Target, a septal ring lytic transglycosylase RlpA family protein from a Methylobacteriaceae bacterium: MRFWTVAMSVGSLLFSAQACYAYKIHYSAANYGFATFYDPPAYGLTAAHRTLPFGTHLRVTNFANGRSVIVRIADRGPEAWTGRVLDLSRSAARVLGMERAGVAKVKYIVEP

Starting minibinder, 63 residues: MSQFEDNFQGFKKKYGKDARKFMRKMMEEQLEWAKDNPEAREHFEKMREYLEKKFEEDEKKNQ

This is the structural model for those sequences.
């Protein structure tokens, strides 16, 4: 019900097959939503995720400013009912420029 | 969808009678974190409203 993703197409710029393909890849492979940060026991650029294996690397991008960071999944959470998709280490939030904001809309892509 | 519902039911089972109180506390904290972010606040408010309705529905079924 609530996970209805509305494609935010930018009208007249999506005419070529190459642009359509790139758009499809980015959106079908990415997860996005709201993230916060916390102080985990381990230091470094880490994140909590509900299900991804520990050690998985994500490229996380902050929609508000376009900044990105690579994090390693090292913790579980946040629970789906909270409405968040990711909790970041404070150091990762600092790199993303969201430490003062507290909450940011992000996307993330699994890095091989 | 089904994954969200399973997560919510597991949360309720884990916390029992305290689940609704814990949910309310978490939502209040998230709204404070998002005090300067209207889009985030709207999202969390809608989620709280949905969860309150879910608790009400489940309580009626258990009476």
């Amino acid at each position: 019900m609530r996970f209805w993703t509305v494609a935010m197409s930018v009208g007249s710029l999506l005419f070529s097959a190459q642009a359509c393909y790139a758009y499809k890849i980015h959106y079908s492979a990415a997860n996005y939503g709201f993230a916060t940060f916390y102080d985990p026991p381990a230091y470094g650029l880490t994140a909590a995720h509900r299900t991804l294996p520990f050690g998985t690397h994500l490229r996380v991008t902050n929609f508000a400013n376009g900044r990105s960071v690579i994090v390693r999944i090292a913790d579980r959470g946040p629970e789906a009912w909270t409405g968040r998709v990711l909790d970041l280490s404070r150091s990762a939030a600092r790199v993303l420029g969201m430490e003062r904001a507290g909450v940011a809309k992000v996307k993330y892509i699994v890095e091989p | 969808m089904s994954q969200f519902e399973d997560n919510f039911q597991g949360f309720k089972k884990k916390y029992g009678k305290d689940a609704r109180k814990f949910m309310r506390k978490m939502m209040e904290e998230q709204l404070e974190w998002a005090k300067d972010n209207p889009e985030a606040r709207e999202h969390f408010e809608k989620m709280r409203e949905y969860l309150e309705k879910k608790f009400e529905e489940d309580e009626k079924k258990n009476q």

The site centers on the target's helical Ala80, Trp81 and Thr82, flanked by loop residues including Arg50, Glu79, Gly83, Arg84 and Val103, and strand residues Phe34, Thr36 and Lys105. All three binder helices touch Trp81. Every structure is computed, and every verdict on binding comes from a prediction, not a measurement. Below, mutated residues are the binder's, and their contact partners are the target's.

The first mutant combines Asn7 to Phe, Trp33 to Leu and Asn62 to Lys. Asn7 hydrogen-bonds to Glu79 and the Ala80 and Trp81 backbone, Trp33 rests on Thr36 and Arg84, and Asn62 has no steady partner. Predicted affinity falls far below that of the starting design, which remains the current lead. No reliable pose emerges. Phenylalanine cannot make Asn7's hydrogen bonds, which may contribute.

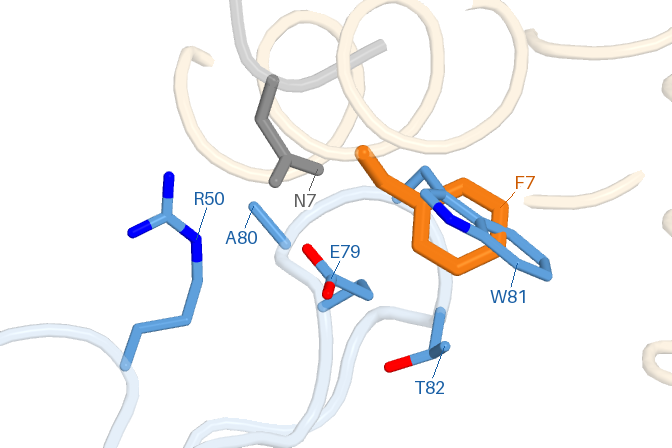
Asn7 to Phe overlaid near target Glu79, Ala80 and Trp81, with the old side chain gray, the new one orange and target residues blue. Dashes in these pictures mark polar contacts in a single prediction; some don't hold up in repeat predictions, and the text doesn't count them.

Phe4 to Asn changes a ring lying against Ala80 and Trp81. Predicted target binding is greatly diminished. The binder shifts, Asn4 meets Lys24, and the binder's Asn7 loses its hydrogen bonds, suggesting that the ring anchors helix 1.

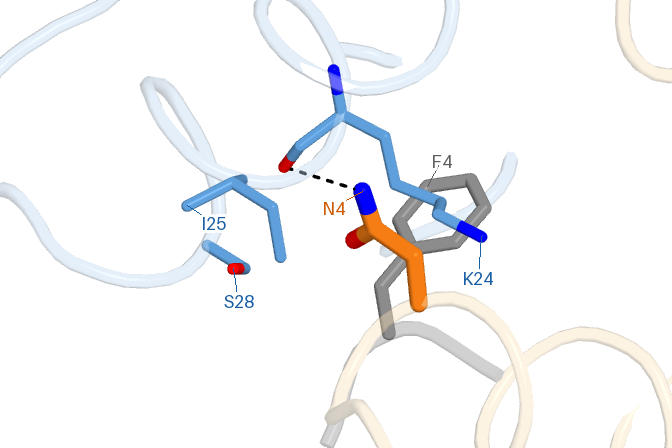
Phe4 to Asn, with target Lys24, Ile25 and Ser28.

Next come Asn7 to Asp, Phe22 to His and Glu39 to Arg. Asn7 bonds around Glu79, Phe22 touches Trp81, and Glu39 lies on Phe34 and pairs with Lys105. The predicted direction is steeply downward. In a shifted pose, Asp7 keeps a backbone bond to Ala80, His22 has no steady contact, and Arg39 sits near Lys105. Replacing a salt bridge with repulsion plausibly hurts.

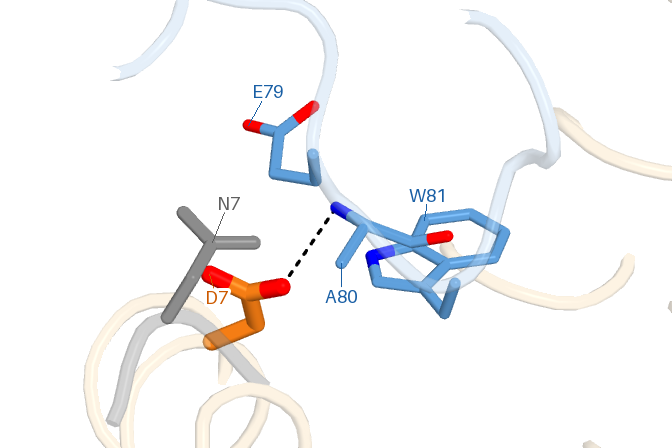
Asn7 to Asp, with target Glu79, Ala80 and Trp81.

Met23 to Lys, Met27 to Gln and Gln30 to Tyr alter helix 2. Both methionines touch Trp81, Met27 also touches Thr82, and Gln30 hydrogen-bonds to Arg84 and the Thr82 backbone. My read of the prediction is a large loss in affinity. The model cannot place the binder confidently, perhaps because both nonpolar cover and Gln30's bonds are disturbed.

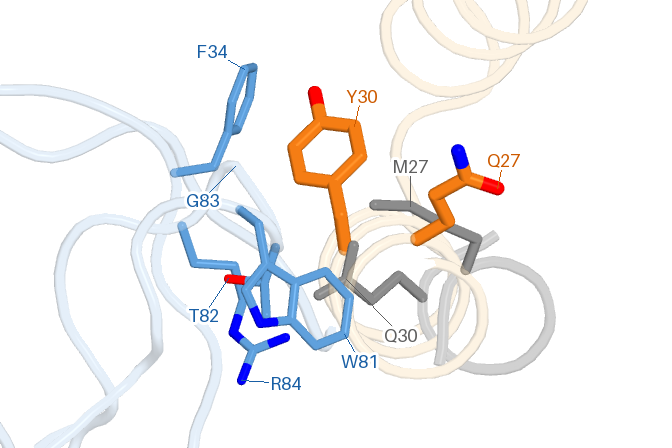
Gln30 to Tyr and Met27 to Gln overlaid near target Trp81, Thr82 and Arg84.

Asn7 to Asp returns, with Lys14 to Arg and Met47 to Ile. Asn7 bonds around Glu79, Lys14 has no steady partner, and Met47 grazes Trp81, Thr82 and Gly83. Predicted affinity increases, and this mutant becomes the current lead. The pose shifts: Asp7 forms a salt bridge with Arg50, Arg14 forms one with Glu79, and Ile47 settles on Gly83. The new charge pairs may outweigh Asp7's closeness to the negative Glu79, but no single mutation can take the credit.

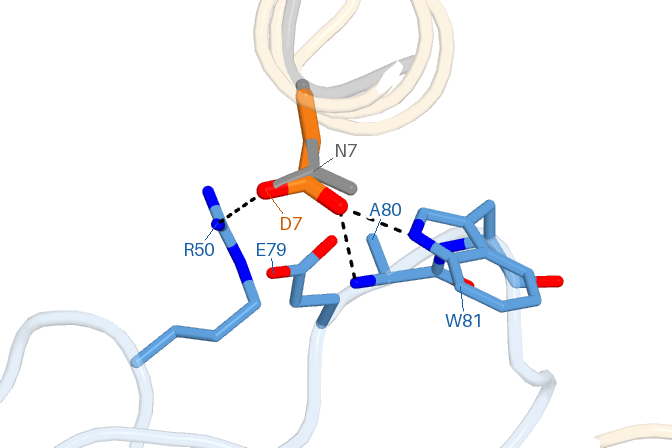
Asn7 to Asp, with target Arg50, Glu79, Ala80 and Trp81.

Building on those three changes, a mutant adds Gln3 to Met, Ala40 to Met and Leu51 to Asp. Gln3 brushes Arg50 and Thr51, Ala40 sits against Phe34, and Leu51 touches Trp81. Modelled binding is sharply diminished, with no dependable pose. Crowding at Phe34 and a charge beside Trp81 are both plausible causes.

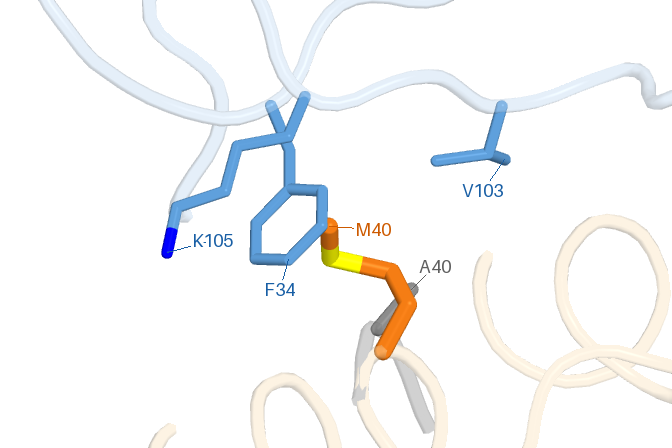
Ala40 to Met overlaid near target Phe34, Val103 and Lys105.

Trp33 to Phe shrinks a ring resting on Thr36. Predicted binding moves downward. Phe33 touches Gly102 instead, so the larger ring may be needed to reach Thr36.

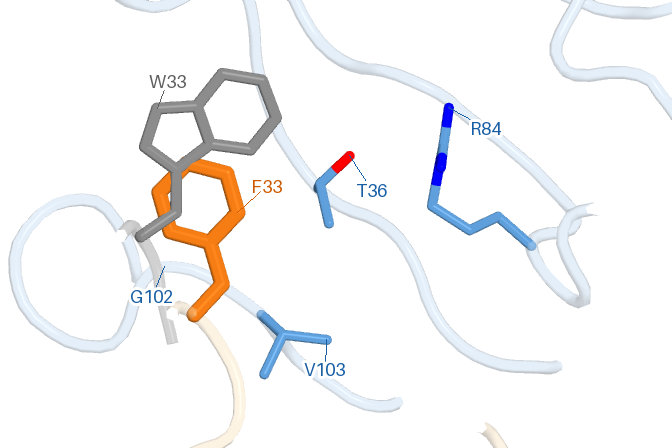
Trp33 to Phe, with target Thr36, Arg84 and Gly102.

Gln30 to Arg, His43 to Gln and Leu51 to Phe arrive together. Gln30 bonds to Thr82 and Arg84, His43 lies on Phe34 and bonds to the Gly83 backbone, and Leu51 touches Trp81. I read the prediction as a major loss. No trustworthy pose results, though repulsion between the binder's Arg30 and the target's Arg84 is one suspect.

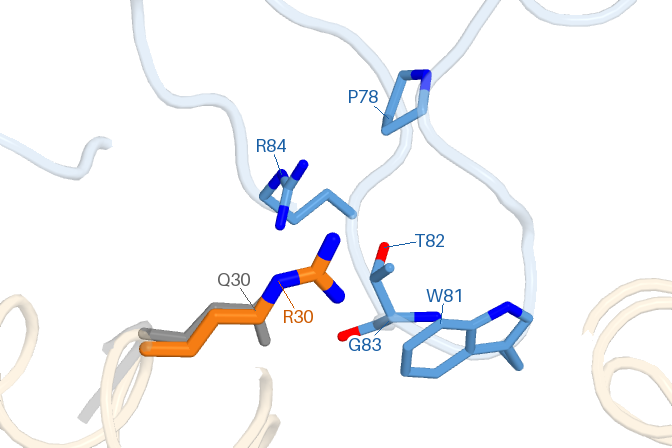
Gln30 to Arg overlaid near target Thr82, Gly83 and Arg84.

Phe8 to Leu replaces a ring that touches Trp81 in the current lead. Computed affinity increases, and the mutation is carried forward. Leu8 still touches Trp81, while the binder's Phe22 and Asp7 lose contacts with it. Leucine may simply fit better, but the contacts do not explain the gain.

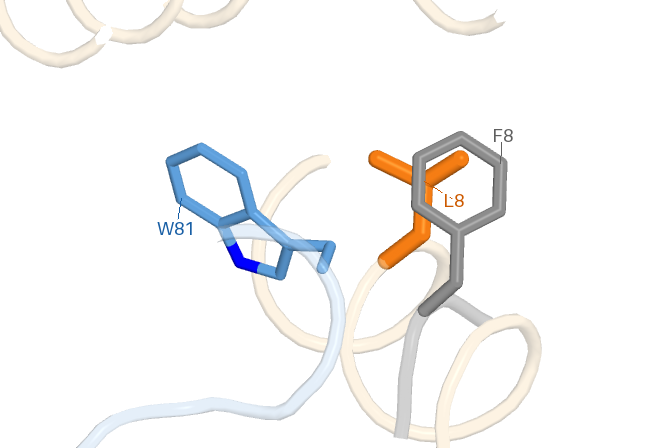
Phe8 to Leu, with target Trp81.

The next mutant carries Gln3 to Glu, Leu8 to Met and Met23 to Gln. Gln3 now hydrogen-bonds to Arg50, and the other two touch Trp81. Binding is predicted to be much diminished. Glu3 gains a salt bridge with Arg50, but Met8 leaves the interface and polar Gln23 lies on Trp81. Poorer nonpolar packing probably outweighs the new charge pair.

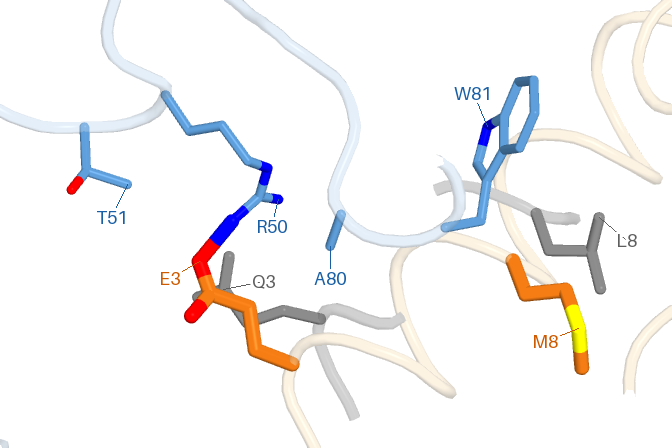
Gln3 to Glu and Leu8 to Met, with target Arg50 and Trp81.

Met26 to Phe alters another neighbor of Trp81. The computed direction is downward. Phe26 keeps the contact, but the binder's Met23 loses its own, suggesting that a rigid ring disturbs the shared fit.

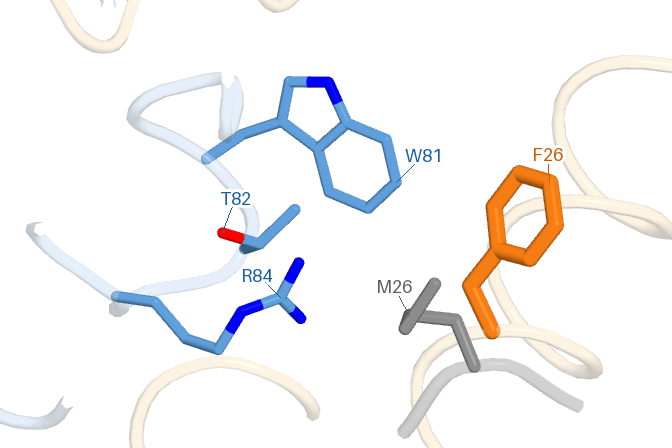
Met26 to Phe, with target Trp81, Thr82 and Arg84.

Leu51 to His changes helix 3 where it meets Trp81. The prediction points to a large loss in affinity. His51 touches Trp81 and even hydrogen-bonds to its backbone, but that bond may not repay the cost of burying a polar ring.

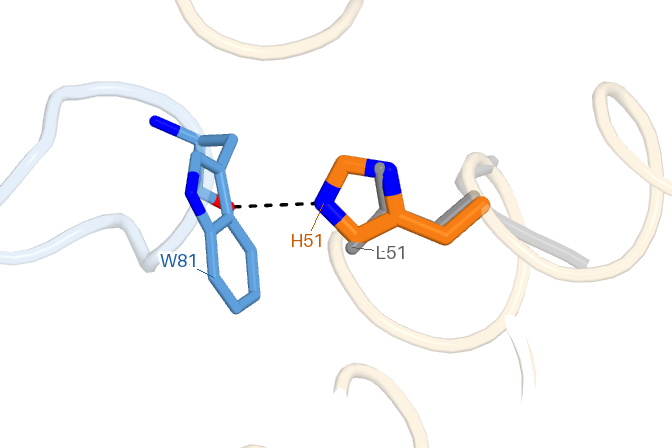
Leu51 to His, with target Trp81.

Phe11 to Leu swaps out a helix 1 ring lying on Trp81. Predicted affinity decreases relative to the current lead. Leu11 keeps the contact, but the binder's Leu8 loses it. Unlike position 8, this spot seems to benefit from the larger aromatic surface.

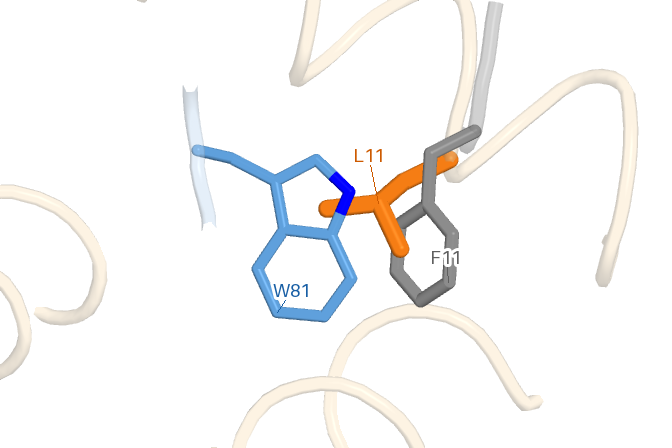
Phe11 to Leu, with target Trp81.

Arg14 to Lys and Ile47 to Met restore two starting residues, alongside Gln30 to Lys. Arg14 pairs with Glu79, Ile47 sits on Gly83, and Gln30 bonds to Thr82 and Arg84. Modelled binding is severely diminished, and placement is uncertain. A positive charge near Arg84 is again suspect, though the reversions could matter too.

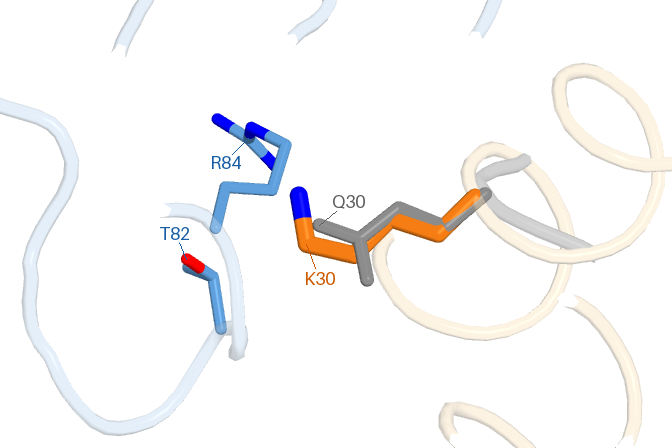
Gln30 to Lys overlaid near target Thr82 and Arg84.

Asp7 to Glu, Met26 to Phe and Asn37 to Trp follow. Asp7 pairs with Arg50 and bonds to the Ala80 backbone, Met26 touches Trp81, and Asn37, in a loop, skims Phe34 and Val103. Predicted binding heads far downward, without a credible pose. Phe26 alone costs less, so the longer acid or the bulky tryptophan probably adds to the damage.

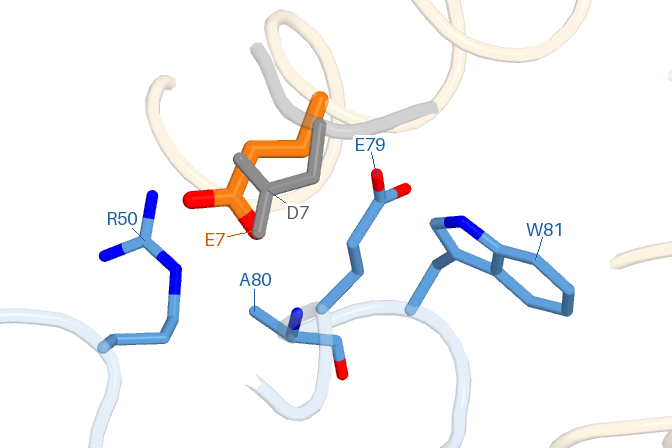
Asp7 to Glu overlaid near target Arg50, Glu79 and Ala80.

Phe44 to Tyr adds a hydroxyl to a ring packed against Arg84 and Val103. My read is a large predicted loss. The model finds no convincing pose, which suggests that the hydroxyl lacks room or a bonding partner.

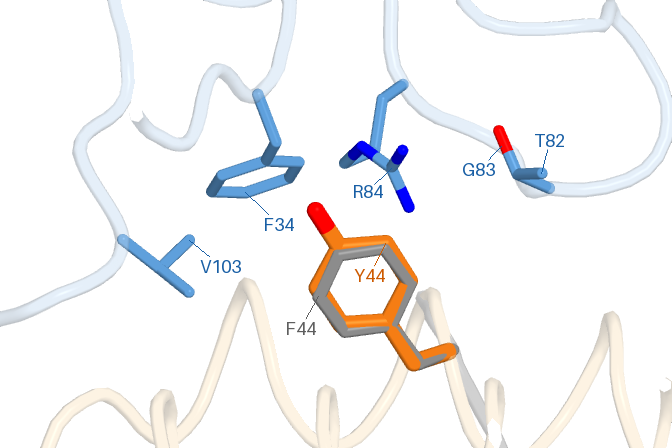
Phe44 to Tyr overlaid near target Phe34, Arg84 and Val103.

Phe11 to Ile, Met23 to Trp and His43 to Gly span all three helices. The first two residues touch Trp81, while His43 contacts Phe34 and Gly83. Computed affinity drops far below the current lead's, and the pose is unresolved. Reshaped packing around Trp81 may contribute, as may glycine, which removes a side chain and tends to loosen helices.

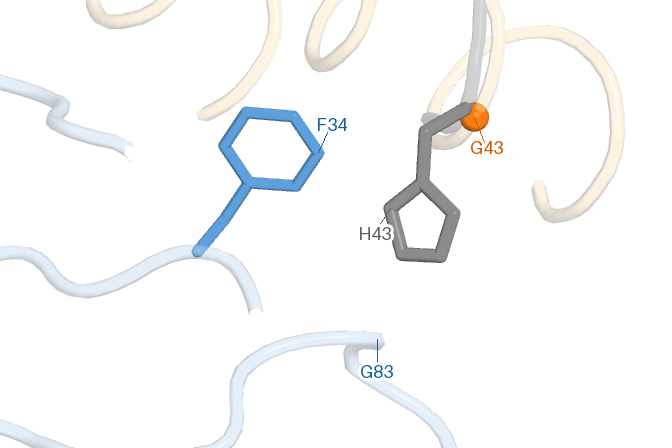
His43 to Gly overlaid near target Phe34 and Gly83.

Another mutant joins Phe4 to Lys, Asp7 to Ser and Glu39 to Phe. Phe4 covers Ala80 and Trp81, Asp7 pairs with Arg50, and Glu39 pairs with Lys105. Predicted binding is greatly diminished. No firm pose appears, plausibly because an anchoring ring and two salt bridges go at once.

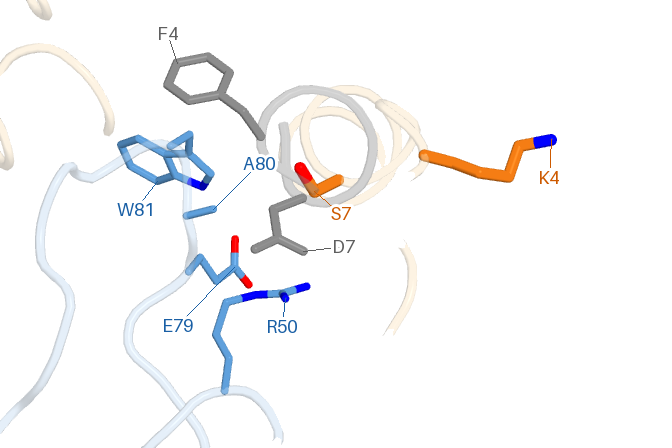
Asp7 to Ser and Phe4 to Lys overlaid near target Arg50, Ala80 and Trp81.

The best design overall carries Asn7 to Asp, Phe8 to Leu, Lys14 to Arg and Met47 to Ile. It has a confidently modelled interface and is predicted to bind far better than the start.

Final sequence: MSQFEDDLQGFKKRYGKDARKFMRKMMEEQLEWAKDNPEAREHFEKIREYLEKKFEEDEKKNQ

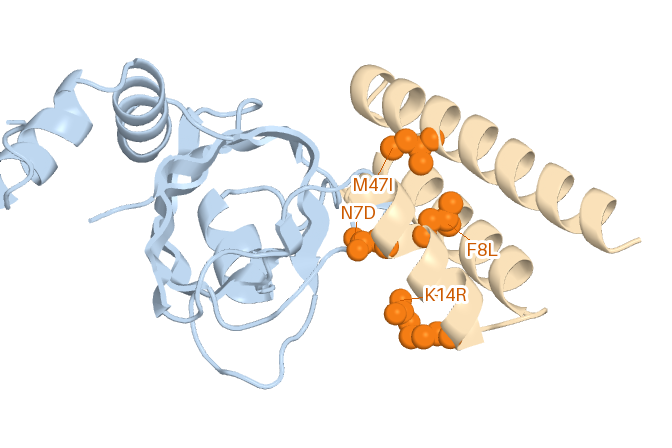
The final complex, with the target pale blue, the binder pale orange and the changed side chains as orange spheres.

The predictions favor a fitted nonpolar pocket around the target's Trp81, built from the binder's Phe4, Leu8, Phe11, Met23, Met26 and Leu51. Beside it, they favor Trp33 on Thr36 and Phe44 against Arg84 and Val103.

Evidence from combined mutations is less certain. It favors complementary charges, with the binder's Asp7 facing Arg50, Arg14 facing Glu79 and Glu39 facing Lys105. It also supports neutral hydrogen bonders at Gln30 and His43, a small Ala40 against Phe34, and Ile47 on Gly83.

The models argue against polar replacements at binder positions 4 and 51, smaller side chains at 11 and 33, phenylalanine at 26, a hydroxyl at 44 and, more tentatively, positive charges facing the target's Arg84 or Lys105.